Side-chain requirements of a nanobody designed against a bacterial response regulator

The target is a bacterial response regulator transcription factor, or possibly one domain of it. The modelled site spans two helices and the loops that follow them, and combines hydrophobic, polar and acidic side chains.

Target sequence: MKKYKVMIIDDDPVIRELLVINLQAKGYETLAMASGHEALEMFSQTVPDLILLDVMMPDIDGWEVLKIVRDHFEPDEVKILMLTAKNTERDKLIGKSILKADEYVTKPFDLPELFRLIEDLLGEQ

Starting nanobody (VHH) sequence: QVQLVESGGALVQPGGSLRLSCAASGFDLSRSVMRWYRQAPGKEREWVAGMLFRVDFPSYEDSVKGRFTISRDDARNTVYLQMNSLKPEDTAVYYCNVTPRRYYWGQGTQVTVSS

This is the structural model for those sequences.
């Protein structure tokens, strides 16, 4: 059962594998990107329904990727969930208010809660 | 209503060149993601090349890298695919697609590479 395409952008291979295994078990089609540059290449090829986007990446950070996605895609076309080690409410508010991320999740994350948020973001059709 | 019209397909000899055009109406290409696909007879449609115009970031499928180049004319709201060193395996109907993925596929333009 493949209904939604979820892209994971995270330079940590452990996080990528964890998310891929669990997303595929839930029936999502997955695309796993190890860097911001890889993600930009994939955006030229296809458009996911949801992006799980790590903030801290060495080449292009997650905030810049978010900006690029919002320059090319509307929030009702592509949902974005940020994965961040940062715990500041100001950073979350700025991201939602100015940069138009849809949700934030702090690492380390609770998988059941993360998946509940993913289902909510993709919603009923 | 968004419409995409592909043109420029022709019969060419191996090693030849063609330039395909994708003209868009109802949508501003300068802020879009533009993608080229192709479909050979009996095959699935496959991605060939794409461009994130806001950041001028082109990408190409491995088999066409160095041979194909995306360019644009913002004044005409048109994207081009310059195809050099054409091979028989490039024979296909070529389609363009623009963000979001809800846009329709047009009729495409036939490229045939044959002696």
């Amino acid at each position: 059962m493949k209904k939604y395409k979820v892209m994971i952008i995270d330079d940590d291979p452990v996080i990528r594998e964890l998310l891929v295994i669990n997303l595929q078990a839930k029936g999502y089609e997955t695309l796993a990107m190890a860097s911001g540059h890889e993600a930009l290449e994939m955006f030229s090829q296809t458009v996911p329904d949801l992006i799980l986007l790590d903030v801290m990446m060495p080449d292009i950070d997650g905030w810049e990727v978010l900006k690029i996605v919002r320059d090319h895609f509307e929030p009702d076309e592509v949902k974005i969930l940020m994965l961040t080690a940062k715990n500041t409410e100001r950073d979350k508010l700025i991201g939602k208010s100015i940069l138009k991320a849809d949700e934030y999740v702090t690492k380390p994350f609770d998988l059941p809660e993360l998946f509940r948020l993913i289902e909510d973001l993709l919603g009923e059709q | 209503q968004v419409q995409l019209v592909e043109s420029g397909g022709a019969l060419v000899q191996p090693g030849g060149s063609l330039r395909l055009s994708c003209a868009a109406s109802g949508f501003d290409l300068s802020r879009s993601v533009m993608r080229w696909y192709r479909q050979a007879p009996g095959k699935e449609r496959e991605w060939v090349a794409g461009m994130l115009f806001r950041v001028d970031f082109p990408s190409y499928e491995d088999s066409v890298k160095g041979r194909f180049t995306i360019s644009r004319d913002d004044a005409r709201n048109t994207v081009y695919l310059q195809m050099n060193s054409l091979k028989p395996e490039d024979t296909a109907v070529y389609y363009c697609n623009v963000t979001p993925r809800r846009y329709y596929w047009g009729q495409g333009t036939q490229v045939t590479v044959s002696s």

Residues are numbered sequentially along each chain, not by an antibody scheme. All structures, and all judgements of how a change affects binding, are computed rather than measured. Each mutant is made from and compared with the baseline, the best design up to that point.

1. Y103F is predicted to leave binding about the same. Neither ring makes a steady target contact from this CDR3 position, so removing the hydroxyl has no evident cost. The starting design remains the baseline.

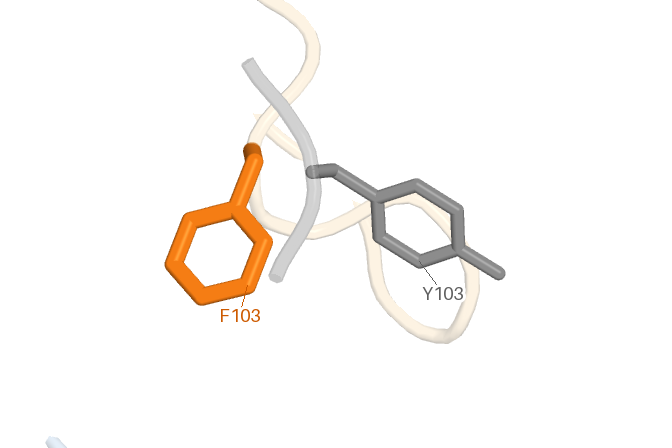
Y103F, with the old side chain gray and the new one orange; target residues, blue in close-ups, are too distant to appear here. These views use one predicted model apiece and draw its polar contacts as dashes; some don't hold up in repeat predictions, and the text doesn't count them.

2. V33Q+G50W+S59L is expected to be a weaker binder and is set aside. In the baseline, Val33 of CDR1 rests against target His72 and Phe73, while in CDR2 Gly50 grazes target Ser44, and Ser59 grazes Glu41 and Ser44. The mutant cannot be placed reliably on the target. Added polarity at position 33 or bulk at 50 could be responsible, but the effects cannot be separated.

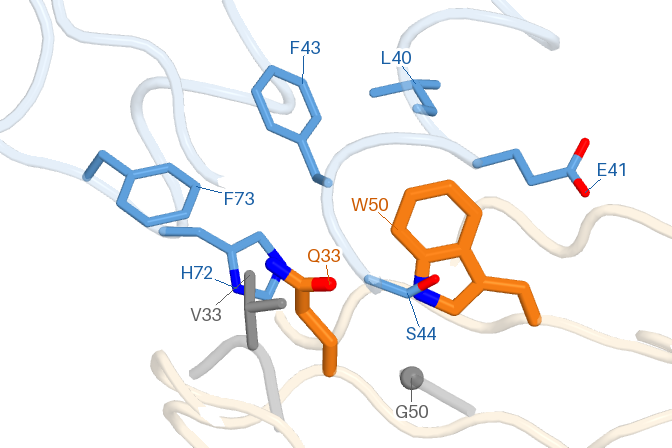
V33Q and G50W with target Leu40, Glu41, Phe43, Ser44, His72 and Phe73.

3. S32R is predicted to improve binding and enters the baseline. This CDR1 residue only brushes target His72, both before and after, so direct contacts do not explain the gain. Attraction between arginine and the nearby acidic loop of the target is one possibility.

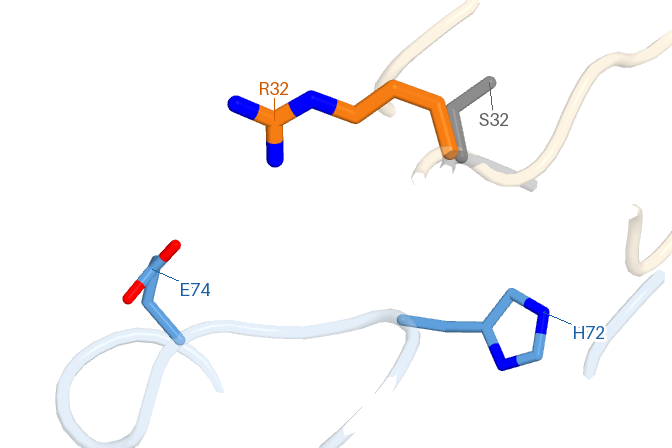
S32R with target His72 and Glu74.

4. With G50K, a much weaker binder is expected, and glycine stays. Gly50 lies at the edge of contact with target Ser44, and the lysine mutant yields no dependable complex. There is probably too little room for a long side chain.

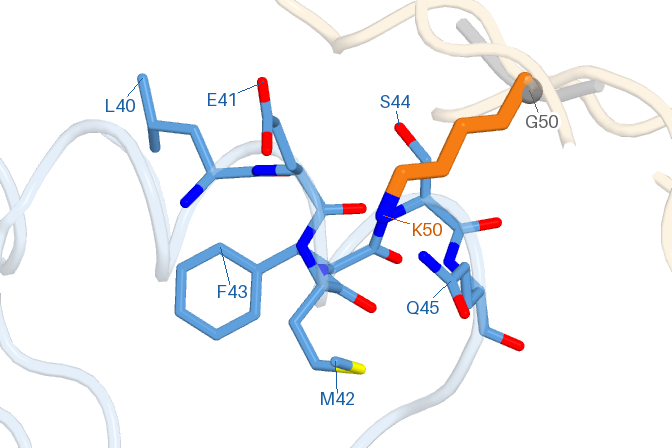
G50K laid onto the baseline pose, with target residues Leu40 through Gln45.

5. S59D impairs predicted binding and is discarded. The serine lightly touches target Glu41 and Ser44, whereas the aspartate mutant has no well-defined binding mode. Repulsion between the new carboxylate and Glu41 is a plausible cause.

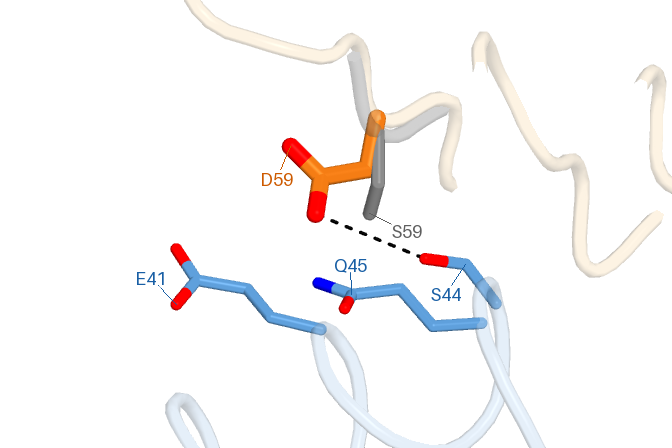
S59D with target Glu41, Ser44 and Gln45.

6. V33G is expected to weaken binding, so valine is retained. Glycine has no side chain to replace the packing against target His72 and Phe73, and the mutant's placement becomes uncertain. Nonpolar contact with these rings appears to help seat CDR1.

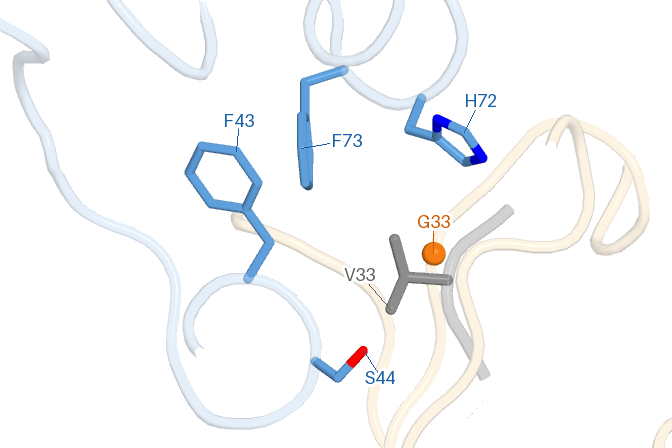
V33G with target Phe43, Ser44, His72 and Phe73.

7. L52A is predicted to impair binding severely and is rejected. Leu52 of CDR2 lies against target Leu40, Phe43 and His72, bridging the two helices. No reliable complex emerges with alanine, whose methyl group presumably leaves this largely hydrophobic space unfilled.

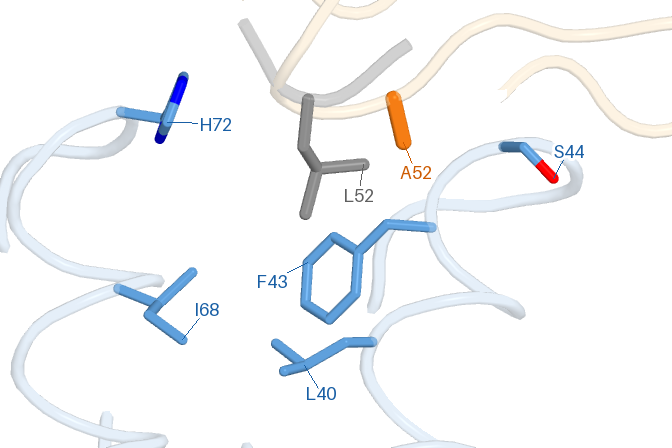
L52A with target Leu40, Phe43, Ser44, Ile68 and His72.

8. R31K makes little difference to predicted binding, and the baseline keeps arginine. Marginal contact with target Asp71 and His72 narrows to Asp71 alone. The exchange may be tolerated because this CDR1 position is peripheral and remains positively charged.

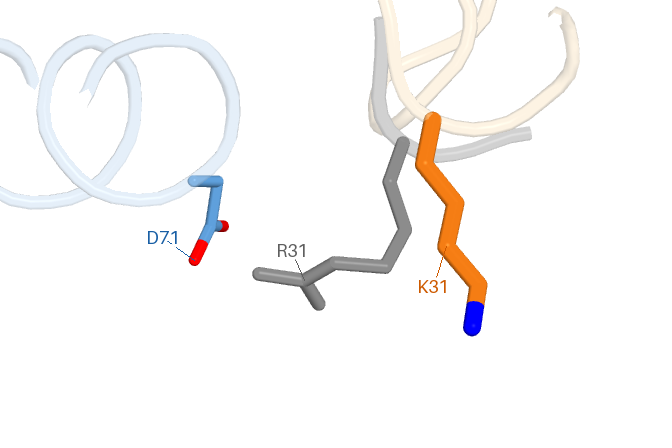
R31K with target Asp71.

9. S59N is expected to bind about as well as the baseline and is not adopted. Where serine made only glancing contact, asparagine packs against target Glu41 and hydrogen-bonds to Ser44, and binder Arg32 gains a salt bridge to target Glu77. These additions bring no clear benefit. Because asparagine resembles aspartate in size, however, its tolerance suggests that charge was the difficulty in S59D.

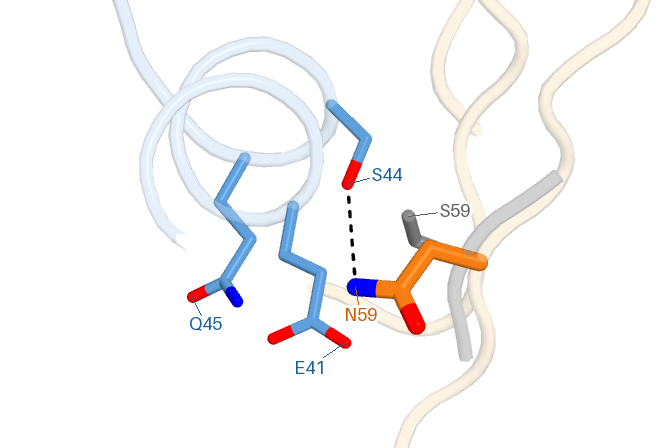
S59N with target Glu41, Ser44 and Gln45.

10. F53V is expected to be a stronger binder and becomes the baseline. Either residue at this CDR2 position only skims target His72, but nearby binder Val55 now packs against that histidine. The smaller, β-branched side chain may act indirectly, by letting the loop settle more favorably.

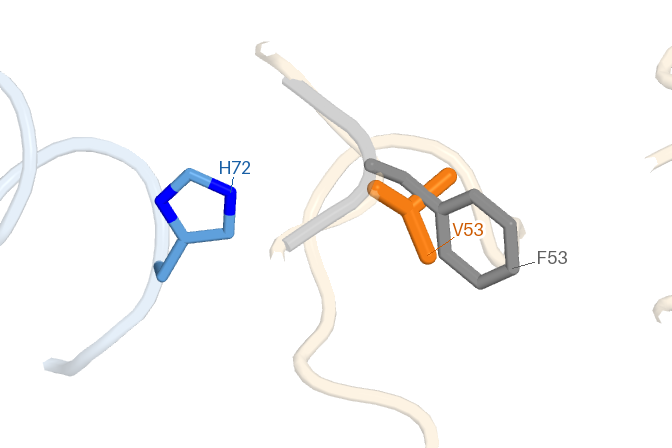
F53V with target His72.

11. R35L+L52Y+P100S greatly impairs predicted binding and is dropped. In the baseline, Arg35 of CDR1 hydrogen-bonds to the backbone of target Phe43 and Ser44 and lies along Ser44 and Gln45. Binder Leu52 meets target Leu40, Phe43 and His72, while Pro100 of CDR3 scarcely reaches target Glu77. The mutant has no trustworthy pose. Leucine cannot supply arginine's hydrogen bonds, and tyrosine may overfill the space at 52, but no single change can be blamed.

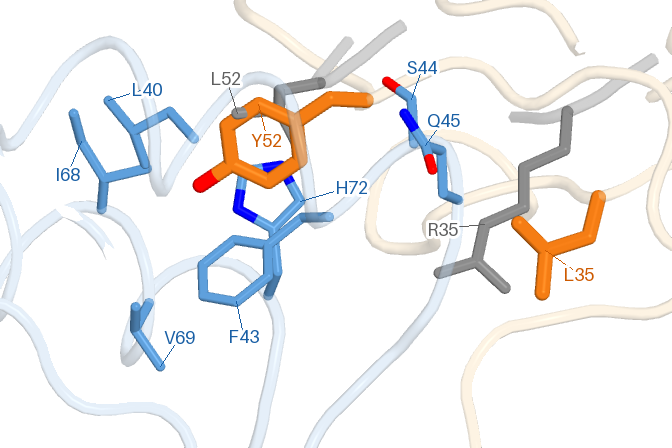
R35L and L52Y with target residues including Leu40, Phe43, Ser44, Gln45 and His72.

12. V55I is predicted to preserve binding, and valine remains. Isoleucine keeps this CDR2 position's contact with target His72 and also reaches Ile68, but the extra hydrophobic contact seems to count for little.

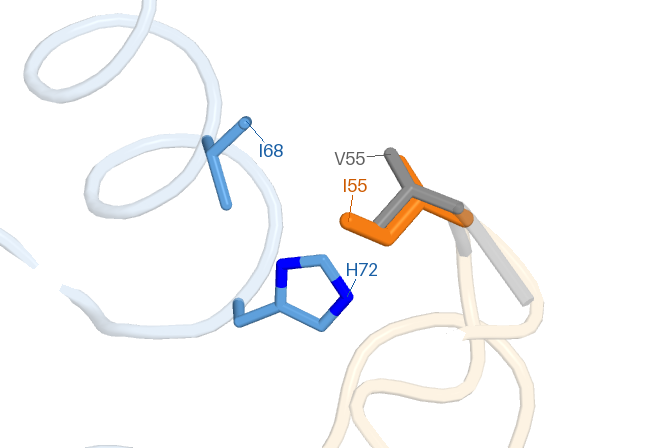
V55I with target Ile68 and His72.

13. R54K+T99F+P100K is expected to be a much stronger binder, and all three changes are carried forward. In CDR2, Lys54 retains arginine's packing against target Asp71 and His72 and its backbone hydrogen bond to His72. In CDR3, Phe99 keeps threonine's contacts with target Val47 and Phe73 and adds Glu77, which Lys100, like proline, only brushes. Elsewhere, binder Arg32 gains a salt bridge to target Glu77, binder Leu52 reaches target Ser44, and binder Tyr103 hydrogen-bonds to the backbone of target Val47. An aromatic ring may cover the hydrophobic patch more fully, and added positive charge may suit the acidic loop, but the individual contributions are unresolved.

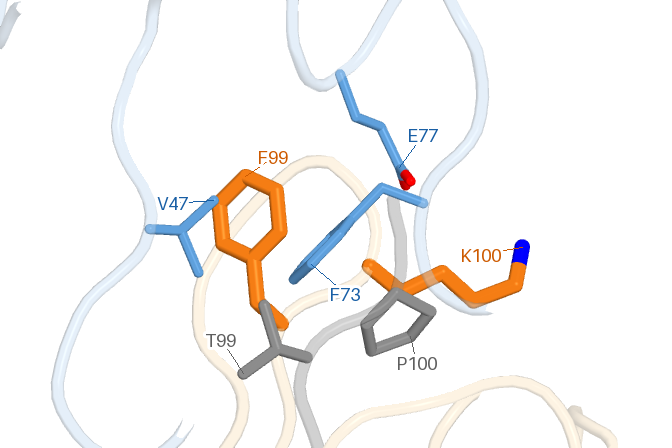
T99F and P100K with target Val47, Phe73 and Glu77.

14. V55S leaves predicted binding essentially level and is not kept. Packing against target Ile68 and His72 gives way to a hydrogen bond from the serine's backbone to His72, and binder Lys54 gains a salt bridge to target Asp71. Either the polar contacts compensate or, as V55I also suggests, packing here matters little.

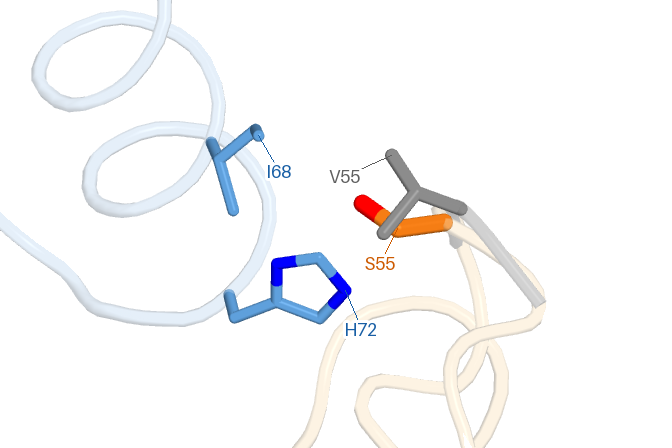
V55S with target Ile68 and His72.

15. For G50D, the prediction is a far weaker binder, and the baseline stands. Aspartate replaces a glycine that just reaches target Ser44, and no convincing complex results. Since both charges fare badly, and the mutant containing tryptophan also loses ground, lack of space is the simplest inference.

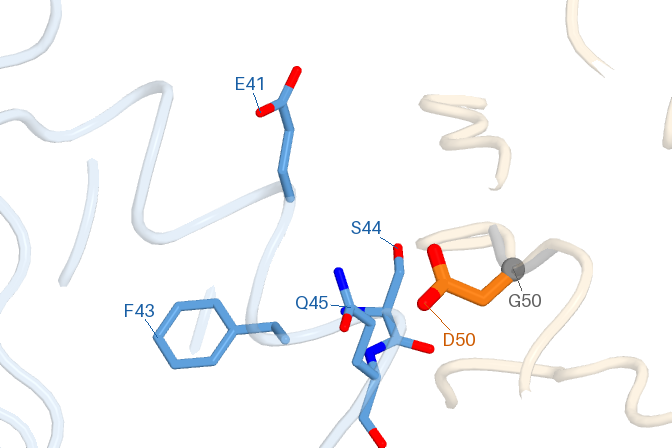
G50D laid onto the baseline pose, with target Glu41, Phe43, Ser44 and Gln45.

16. Y103I is predicted to be roughly neutral, and tyrosine is retained. Isoleucine loses both the packing against target Val47 and the hydrogen bond to its backbone, while binder Arg32 gains a salt bridge to target Glu74. The tyrosine's contacts therefore look dispensable.

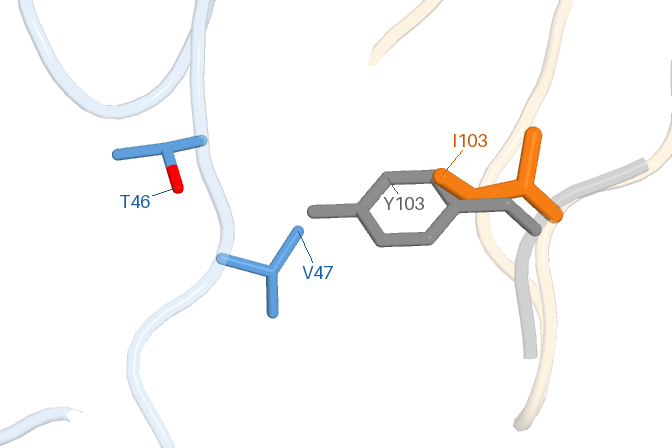
Y103I with target Thr46 and Val47.

17. R101N has little effect on expected binding and is not taken up. This CDR3 residue loses its salt bridge to target Asp76 but still packs against Glu77 and hydrogen-bonds to it through the binder backbone. The lost bridge may be worth little because it is exposed to solvent.

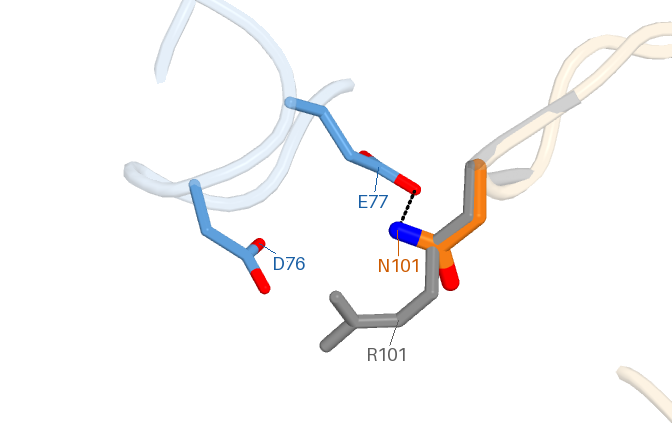
R101N with target Asp76 and Glu77.

18. F99Y is expected to bind much like the baseline, which keeps phenylalanine. Both rings lie against target Val47, Phe73 and Glu77, so the hydroxyl appears to be accommodated without adding anything.

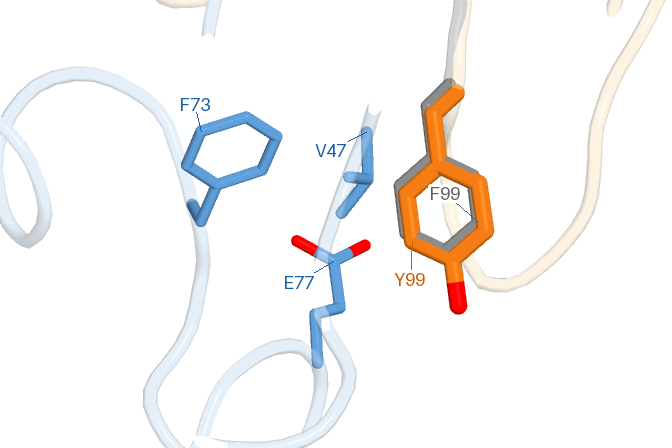
F99Y with target Val47, Phe73 and Glu77.

The best design overall is mutant 13, which carries S32R+F53V+R54K+T99F+P100K relative to the start. Its interface is modelled with confidence, and it is expected to be a much stronger binder than the starting nanobody.

Final sequence: QVQLVESGGALVQPGGSLRLSCAASGFDLSRRVMRWYRQAPGKEREWVAGMLVKVDFPSYEDSVKGRFTISRDDARNTVYLQMNSLKPEDTAVYYCNVFKRRYYWGQGTQVTVSS

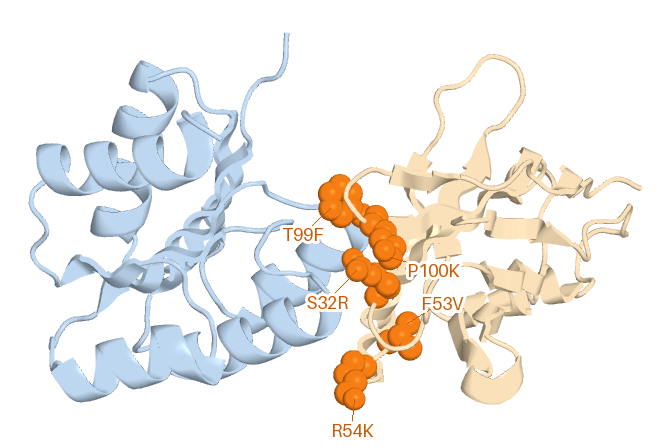
The final complex, with the target pale blue, the binder pale orange and the side chains that differ from the start as orange spheres.

Against this target, the predictions favor a hydrophobic center, with binder Val33 against target His72 and Phe73 and binder Leu52 between the helices. An aromatic residue at binder position 99 extends this center to target Val47, although its benefit is seen only alongside other changes. Binder Arg35 and the framework residues Tyr37 and Trp47 hydrogen-bond to the target backbone from Phe43 to Gln45, and binder Phe57 covers target His37, Leu40 and Glu41. None of these four is tested alone.

Around this center, the predictions favor arginine at binder position 32 and valine over phenylalanine at 53. Positions 31, 55, 101 and 103 tolerate the substitutions tried, even where individual contacts are gained or lost. The changes predicted to be best avoided are truncating Val33 or Leu52, placing a negative charge at 59 beside target Glu41, and replacing Gly50 with a bulky or charged residue.